Student: The target is an acyl-CoA thioester hydrolase from Bacteroidota: MKDYAFEIEMKVRDYECDLQGVVNNSNYQHYMEHARHEFLETTGTSFSALHDQGIDVMVSRIDISYKHSLRGSDRFVVQVAYQREGIKLVFFEDIYKLPENILCAKGRIEAICLQNGKLTRGELFETIFINKIEKKQE

The starting design is an 85-residue minibinder: NRAAIRAVEEAVEAGLAIIMEALKDPNLSPSQRQQLLELLVEKGEELMDIFHDLEENGADPGDAMAEVLDIIDEITADVKRIMSQ

Folding the sequences together gives this model.
Amino acid sequence: MKDYAFEIEMKVRDYECDLQGVVNNSNYQHYMEHARHEFLETTGTSFSALHDQGIDVMVSRIDISYKHSLRGSDRFVVQVAYQREGIKLVFFEDIYKLPENILCAKGRIEAICLQNGKLTRGELFETIFINKIEKKQE
Amino acid sequence: NRAAIRAVEEAVEAGLAIIMEALKDPNLSPSQRQQLLELLVEKGEELMDIFHDLEENGADPGDAMAEVLDIIDEITADVKRIMSQ
Repeated sequence: MKDYAFEIEMKVRDYECDLQGVVNNSNYQHYMEHARHEFLETTGTSFSALHDQGIDVMVSRIDISYKHSLRGSDRFVVQVAYQREGIKLVFFEDIYKLPENILCAKGRIEAICLQNGKLTRGELFETIFINKIEKKQE
Repeated sequence: NRAAIRAVEEAVEAGLAIIMEALKDPNLSPSQRQQLLELLVEKGEELMDIFHDLEENGADPGDAMAEVLDIIDEITADVKRIMSQ
């Protein structure tokens, strides 16, 4: 049974690397951010569309552990899992280098939900992700 | 009893608004901003749990209000300390 709700394959671009050909650490959170945006879009909405409705998701904490370096032209997947912890939306995002499936990074991203400028418990996202989470649990 | 529950809800919102207003300051250092975000999450969980217990578990509105007002005092002090850094 898979313990993630979504994955997306990406490829390292030349400009993401330092002079040694290794991906700069700042780009790992960019890969994770892109994966979160793509994950939400599979539900028929987007962070941009939610913002236009007065709903803002605000990242409050990012924890990333770097396990194995990605290098230029490497292919990788970002695997996304999601859960609520109190008022927090928590995304777990792990990066695996392909084809070897080497764990490159593990991410835990905590966010909060504002509706019309007011903090909420993020219950909206229980509805938004309901079909994604239930399908993965089967 | 509905009026008392609404008063607690309004107090919770007022307490969180103190932090939210501080977060709008364009002159925040990255450290101040991070501390305010952490405060918002911590106090938000506390306040929303109190209100949840009031709505769902029959907590006494007077007791809930007293807890909320104590937390608002903590928020006020913490925001003042953070903003003075």

Where do they meet?

Tutor: The target offers strand residues, including Met58, Ser60, Arg61, Ile112 and Leu114, and loops carrying Ile87 and the stretch from Gly117 to Arg121. On the binder's second helix, Leu40 lies against Ile112 and Leu119, while Met48 reaches Ile87, Leu119, Thr120 and Arg121. Its first helix contributes Glu13, Leu16 and Met20. All structures and outcomes here are computed, not measured.

Student: What does L40N+V41H+E45I do?

Tutor: It scores below the start, which remains the running best. Binder Leu40, Val41 and Glu45 originally touch target Ile112, Leu119, Lys88 and Ile87, but the variant has no reliable placement. Polar asparagine may suit the greasy patch poorly, though the edits cannot be separated.

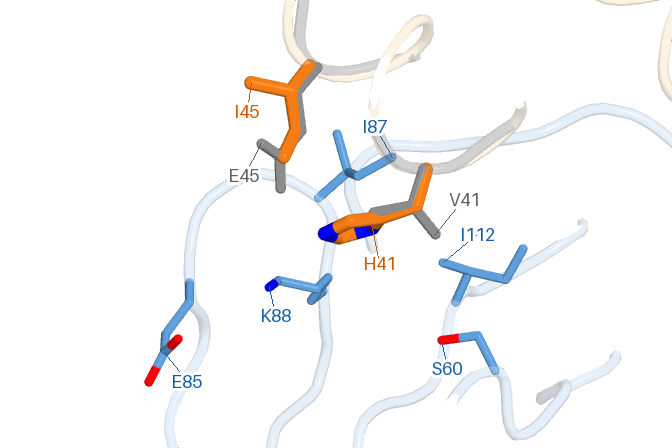
V41H+E45I on the earlier pose near target Ile87, Lys88 and Ile112, with old side chains gray, new ones orange and target residues blue. The close-ups each come from a single predicted structure, whose polar contacts are dashed; some don't hold up in repeat predictions, and the text doesn't count them.

Student: And E45Q+F51L?

Tutor: Predicted binding is stronger, and both edits carry forward. Binder Gln45 rests on target Ile87 as glutamate did, and adds a hydrogen bond to its backbone. Leu51 grazes target Arg121, where Phe51 had no steady partner. The new bond is a plausible cause, but neither edit is tested alone here.

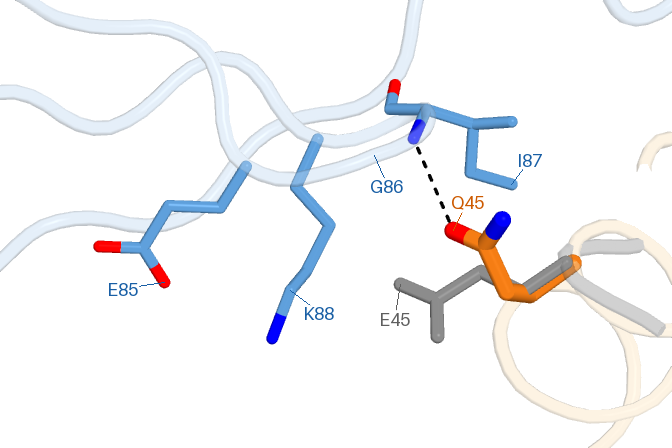
E45Q beside target Glu85, Gly86, Ile87 and Lys88.

Student: What about E38D?

Tutor: Predicted affinity rises, making this the running best. Binder Glu38 had no lasting contact, whereas Asp38 forms a salt bridge with target Arg61. The charge is unchanged, so the shorter side chain probably positions it better.

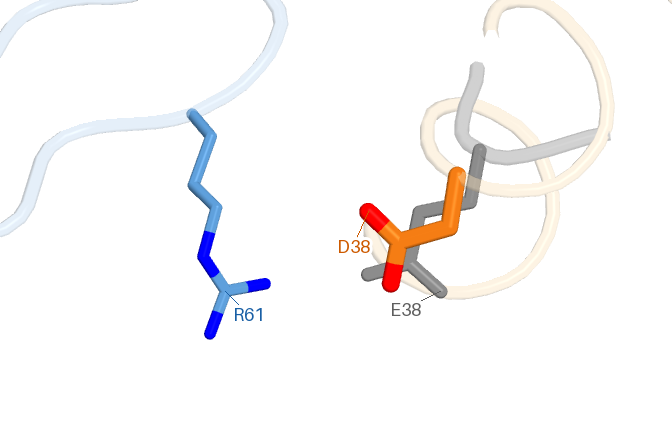
E38D with target Arg61.

Student: How does D38A+L40S fare?

Tutor: It comes out far behind in the prediction. The binder gives up the carboxylate that pairs with target Arg61 and the leucine that covers target Ile112, and no dependable pose emerges. Either loss could matter, since both replacements are small.

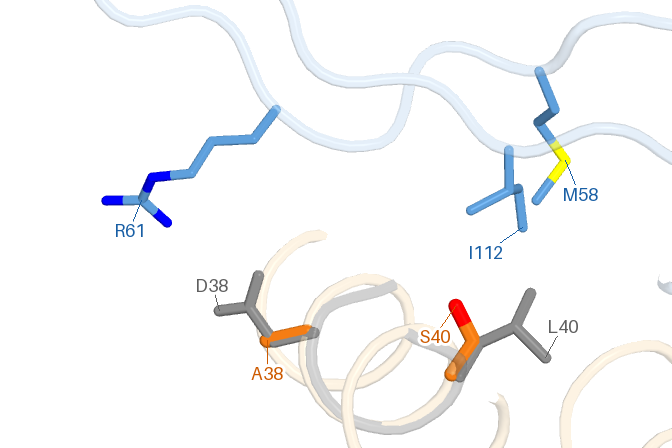
D38A+L40S on the earlier pose, near target Met58, Arg61 and Ile112.

Student: What happens with Q45E alone?

Tutor: Predicted binding is weaker, so glutamine stays. Binder Glu45 still touches target Ile87 but loses the backbone hydrogen bond and the contact with Gly86. An amide can both donate and accept hydrogen bonds, while a carboxylate only accepts, which may make glutamine the more adaptable partner for this loop.

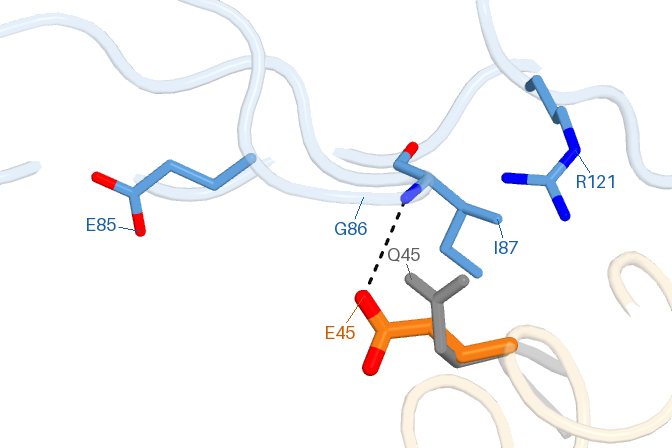
Q45E near target Gly86 and Ile87.

Student: And Q45E+M48F+H52E?

Tutor: It scores about level with the running best and is not kept. This time binder Glu45 does bond to the target's Ile87 backbone, so glutamate is capable of it. Phe48 keeps methionine's partners, and Glu52, like histidine, only brushes target Arg121. The edits could be offsetting one another.

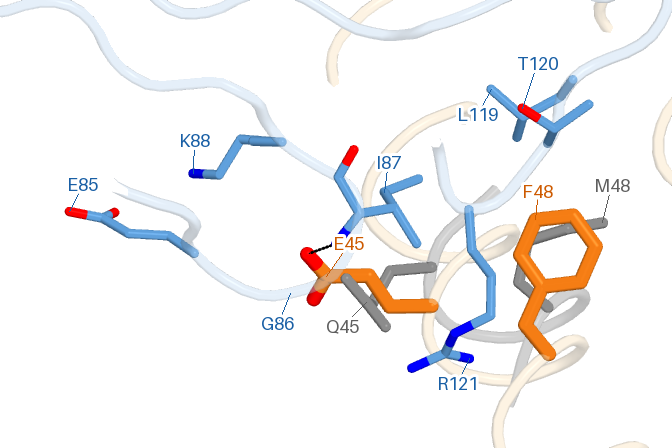
Q45E+M48F among target Gly86, Ile87, Leu119, Thr120 and Arg121.

Student: What comes of L40D+D49A?

Tutor: Predicted affinity falls sharply, and the binder cannot be placed with confidence. Aspartate puts a charge where Leu40 met target Ile112, and alanine cannot keep Asp49's salt bridge to target Arg121. Burying an unpaired charge is generally costly, though both edits may contribute.

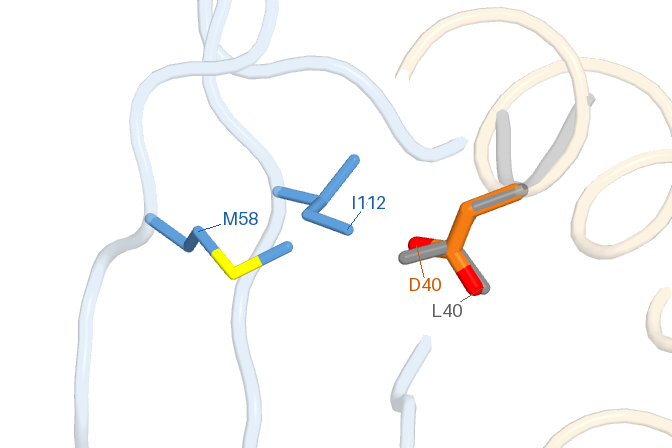
L40D on the earlier pose, beside target Met58 and Ile112.

Student: What does M48R do?

Tutor: It scores far below the running best, with no convincing pose. Binder Met48 nestles among target Ile87, Leu119, Thr120 and Arg121. Arginine likely brings unwelcome positive charge to a largely nonpolar spot that already borders an arginine.

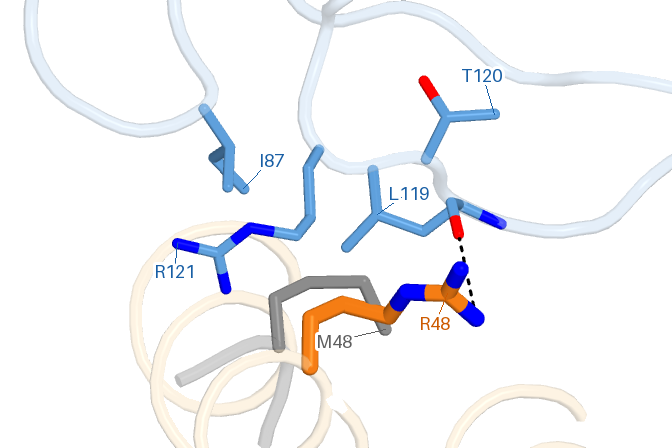
M48R with target Ile87, Leu119, Thr120 and Arg121.

Student: How about Q34M+V41A+Q45M?

Tutor: Predicted binding is much weaker. The methionines still touch target Ser60 and Ile87 but lose the glutamines' hydrogen bonds to those backbones, and Ala41 only skims the surface. Binder Asp38 also leaves target Arg61 and sits near the like-charged Glu110. A new salt bridge from binder Glu42 to target Lys88 apparently cannot compensate.

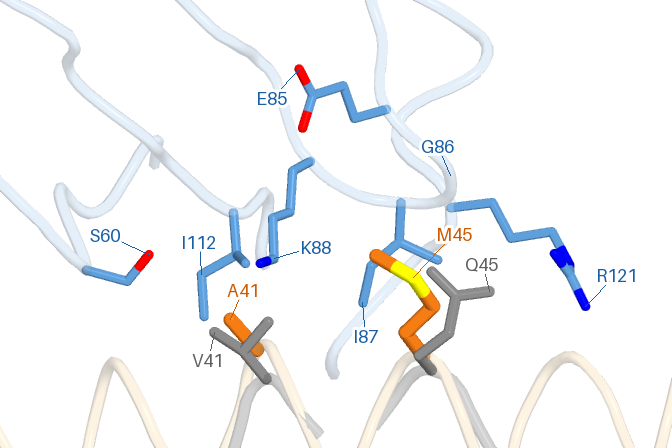
V41A+Q45M near target Ser60, Gly86, Ile87, Lys88 and Ile112.

Student: And E13T+M20E+V41A?

Tutor: This variant comes out ahead in the prediction and becomes the running best. On the first helix, Thr13 gives up the salt bridge to target Lys118, but Glu20, replacing a methionine that hardly reached Leu114, lies along Lys118 and hydrogen-bonds to the Leu119 backbone. Position 41 trades target Lys88 for Ile112. Binder Leu40 adds Leu114 and Leu119, and Gln34 bonds to the target's Val59 backbone, although Asp38 loses its salt bridge. The binder seems to resettle, and no single edit can take the credit.

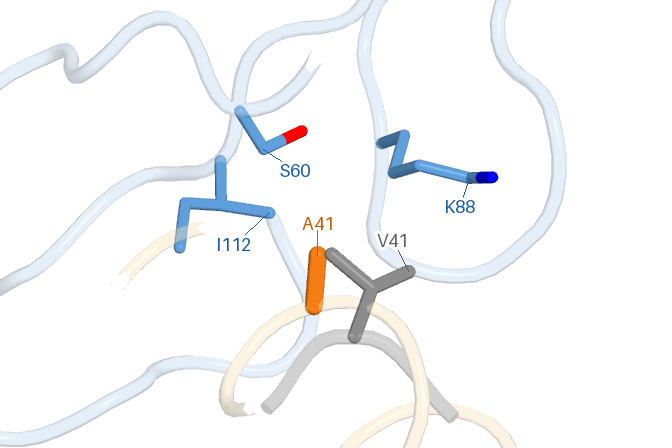
V41A beside target Ser60, Lys88 and Ile112.

Student: What is the effect of Q45L?

Tutor: Predicted affinity falls a long way. Binder Leu45 has only glancing contact with target Gly86 and Ile87, and its side chain cannot make glutamine's backbone bond. Although Ile87 is hydrophobic, this position appears to need a polar partner for its main chain.

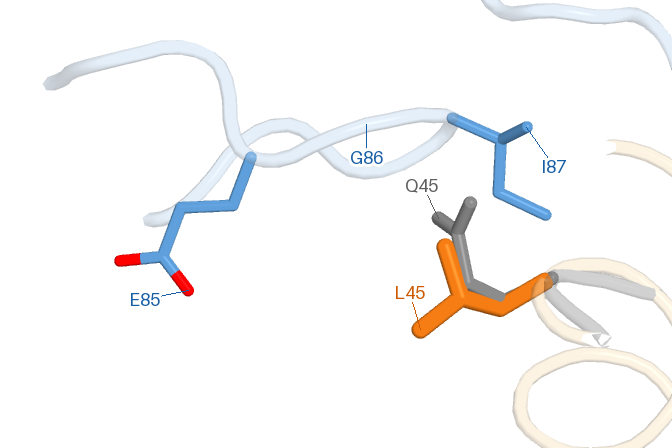
Q45L next to target Glu85, Gly86 and Ile87.

Student: What about E20D+L40R?

Tutor: It lands far behind in the prediction, without a trustworthy pose. Binder Leu40 was covering target Ile112, Leu114 and Leu119, a patch unlikely to welcome charged arginine. Asp20 may also be too short to reach the Leu119 backbone as Glu20 does.

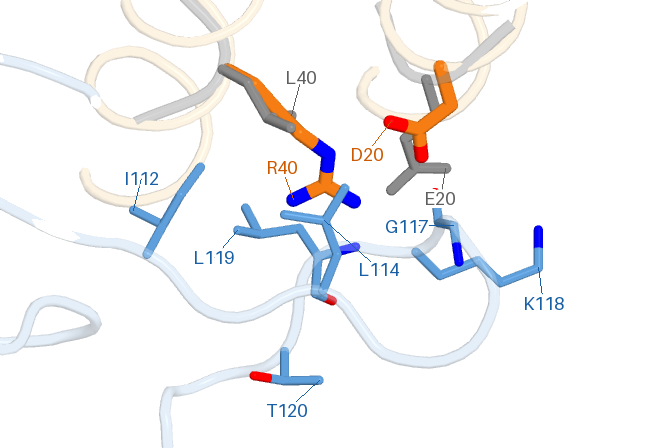
E20D+L40R on the earlier pose, near target Ile112, Leu114, Lys118 and Leu119.

Student: And E20D+L40F?

Tutor: It too scores far below the running best, and its placement is uncertain. Phenylalanine keeps binder position 40 hydrophobic, so its bulk or flat shape may be the trouble, but the shortened side chain at 20 clouds that reading.

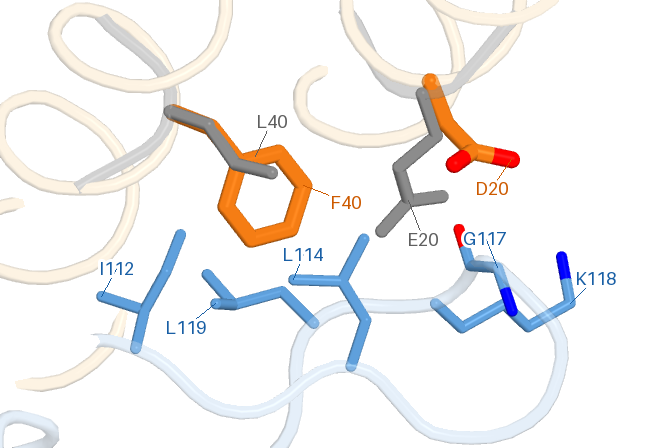
E20D+L40F on the earlier pose, with target Ile112, Leu114, Lys118 and Leu119.

Student: How does G44Y+M48Y do?

Tutor: Predicted binding is far weaker, and no clear pose results. Binder Gly44 sits just within reach of target Ile87 and Leu119, a helical turn from Met48, which touches Ile87 and Arg121. Two large rings so close together may crowd the helix off the target.

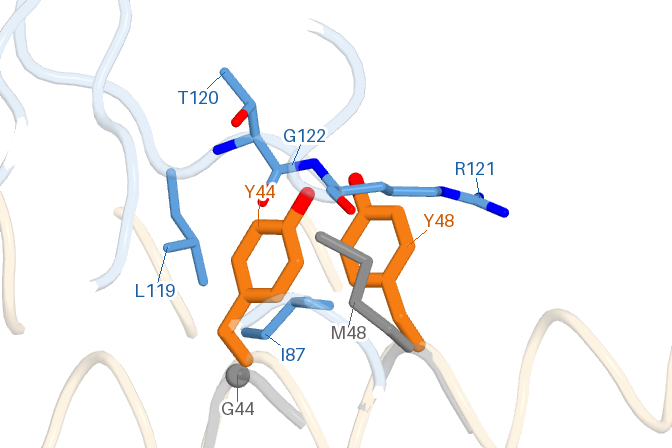
G44Y+M48Y on the earlier pose, by target Ile87, Leu119 and Arg121.

Student: What about Q34Y+L40F?

Tutor: Predicted affinity drops steeply. Binder Tyr34 scarcely meets target Val59 and Ser60, where glutamine bonded to both backbones. Phe40 retains leucine's partners, but Ala41 loses target Ile112. The missing bonds, crowding by the phenylalanine, or both could be responsible.

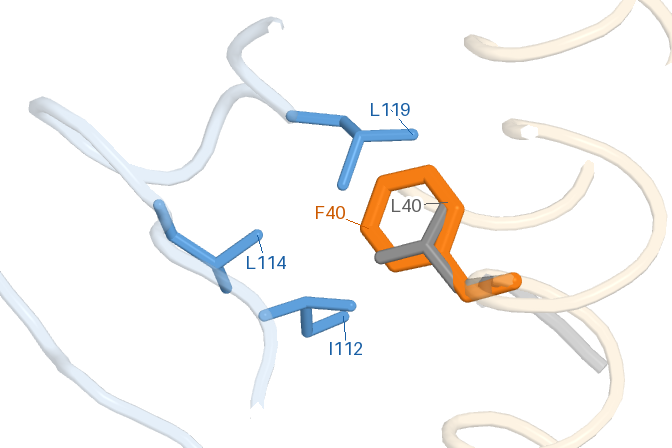
L40F against target Ile112, Leu114 and Leu119.

Student: And M48F by itself?

Tutor: It scores above the running best and is carried forward. Where binder Met48 touched target Ile87 and Arg121, Phe48 also covers Leu119 and Thr120, and binder Leu51 settles against Arg121. A broad nonpolar ring seems to fill the space between these loops more fully.

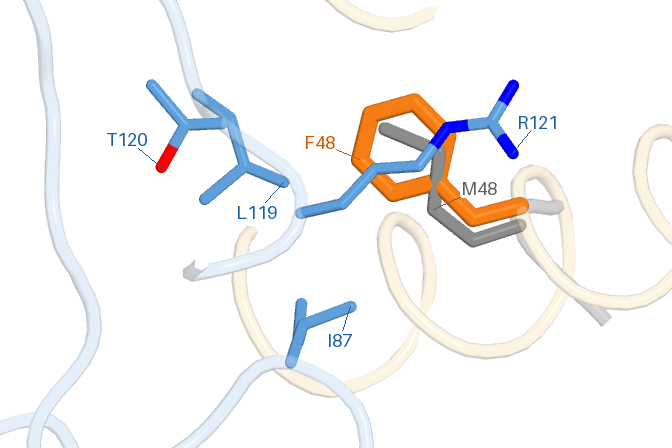
M48F among target Ile87, Leu119, Thr120 and Arg121.

Student: What does L37I change?

Tutor: Predicted binding is about the same, so leucine stays. Binder Ile37 keeps target Met58 and adds Ser60, while Gln34 loses its bond to the Ser60 backbone. The gain and loss may cancel.

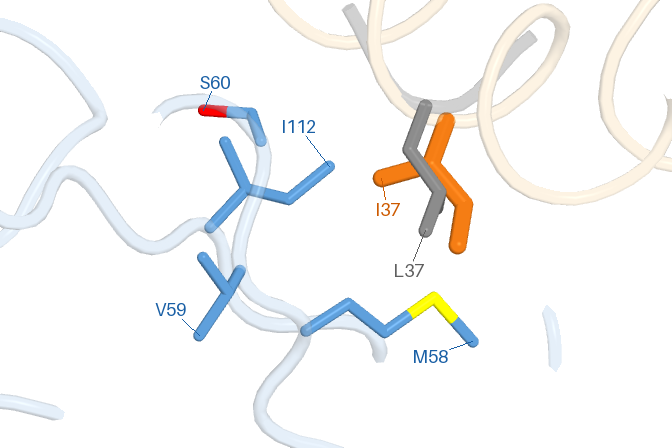
L37I near target Met58, Val59 and Ser60.

Student: And R33K?

Tutor: Predicted affinity is essentially unchanged, and the edit is not kept. Both side chains are positive and only graze target Met58, so there is probably little to gain or lose.

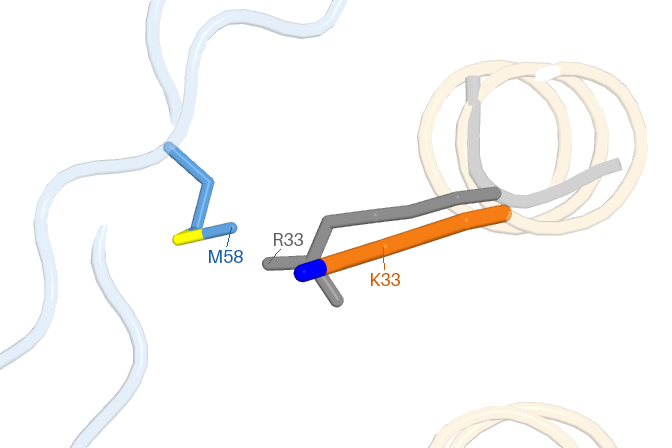
R33K beside target Met58.

Student: What about D38S?

Tutor: It comes out roughly even in the prediction, and aspartate stays. In the running best, binder Asp38 no longer pairs with target Arg61 and merely brushes Ser60. Ser38 adds a hydrogen bond to the Ser60 backbone, and the contacts do not explain why that brings no gain.

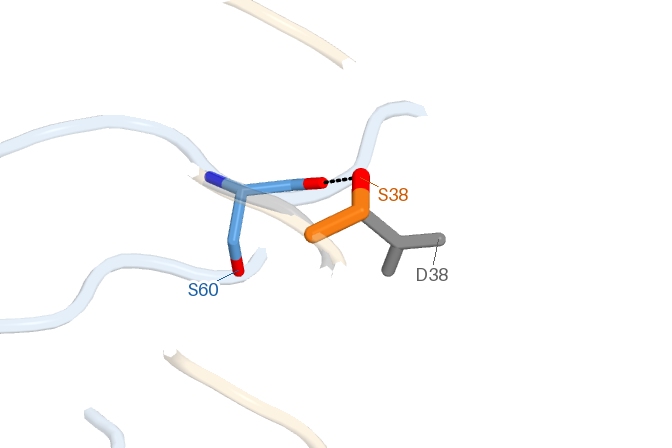
D38S with target Ser60.

Student: Which design is best overall?

Tutor: The one carrying E13T+M20E+E38D+V41A+E45Q+M48F+F51L, which scores far above the start and has a confidently predicted interface: NRAAIRAVEEAVTAGLAIIEEALKDPNLSPSQRQQLLDLLAEKGQELFDILHDLEENGADPGDAMAEVLDIIDEITADVKRIMSQ

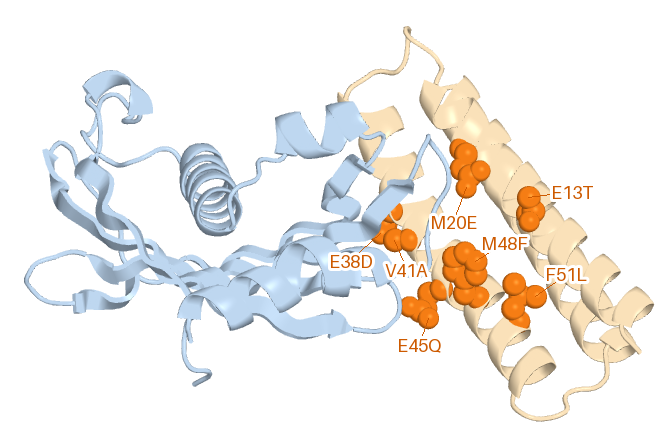
The whole final complex, with the target pale blue, the binder pale orange and side chains that differ from the start as orange spheres.

Student: So what does this target want from a binder?

Tutor: The predictions favor a hydrophobic center flanked by hydrogen bonds to the target's backbone. In the center, binder Leu40 covers target Ile112, Leu114 and Leu119, supported by Leu16 and a small Ala41, while Phe48 spans Ile87 and the Leu119 to Arg121 loop. Around it, they favor polar side chains with enough reach: binder Gln45 for target Ile87, Gln34 for Val59 and Ser60, and Glu20 for Leu119. Positions 45 and 48 have the clearest evidence, because single edits test them.

At the rim, binder Leu37 meets target Met58, and Leu51 and Glu55 engage Arg121, the latter through a salt bridge. Modest edits at 33, 37 and 38 make little predicted difference to this design. The predictions argue against arginine at 48 and nonpolar replacements at 45. Less directly, through combined edits, they also disfavor polar, charged or aromatic residues at 40, losing the amide at 34, and paired tyrosines at 44 and 48.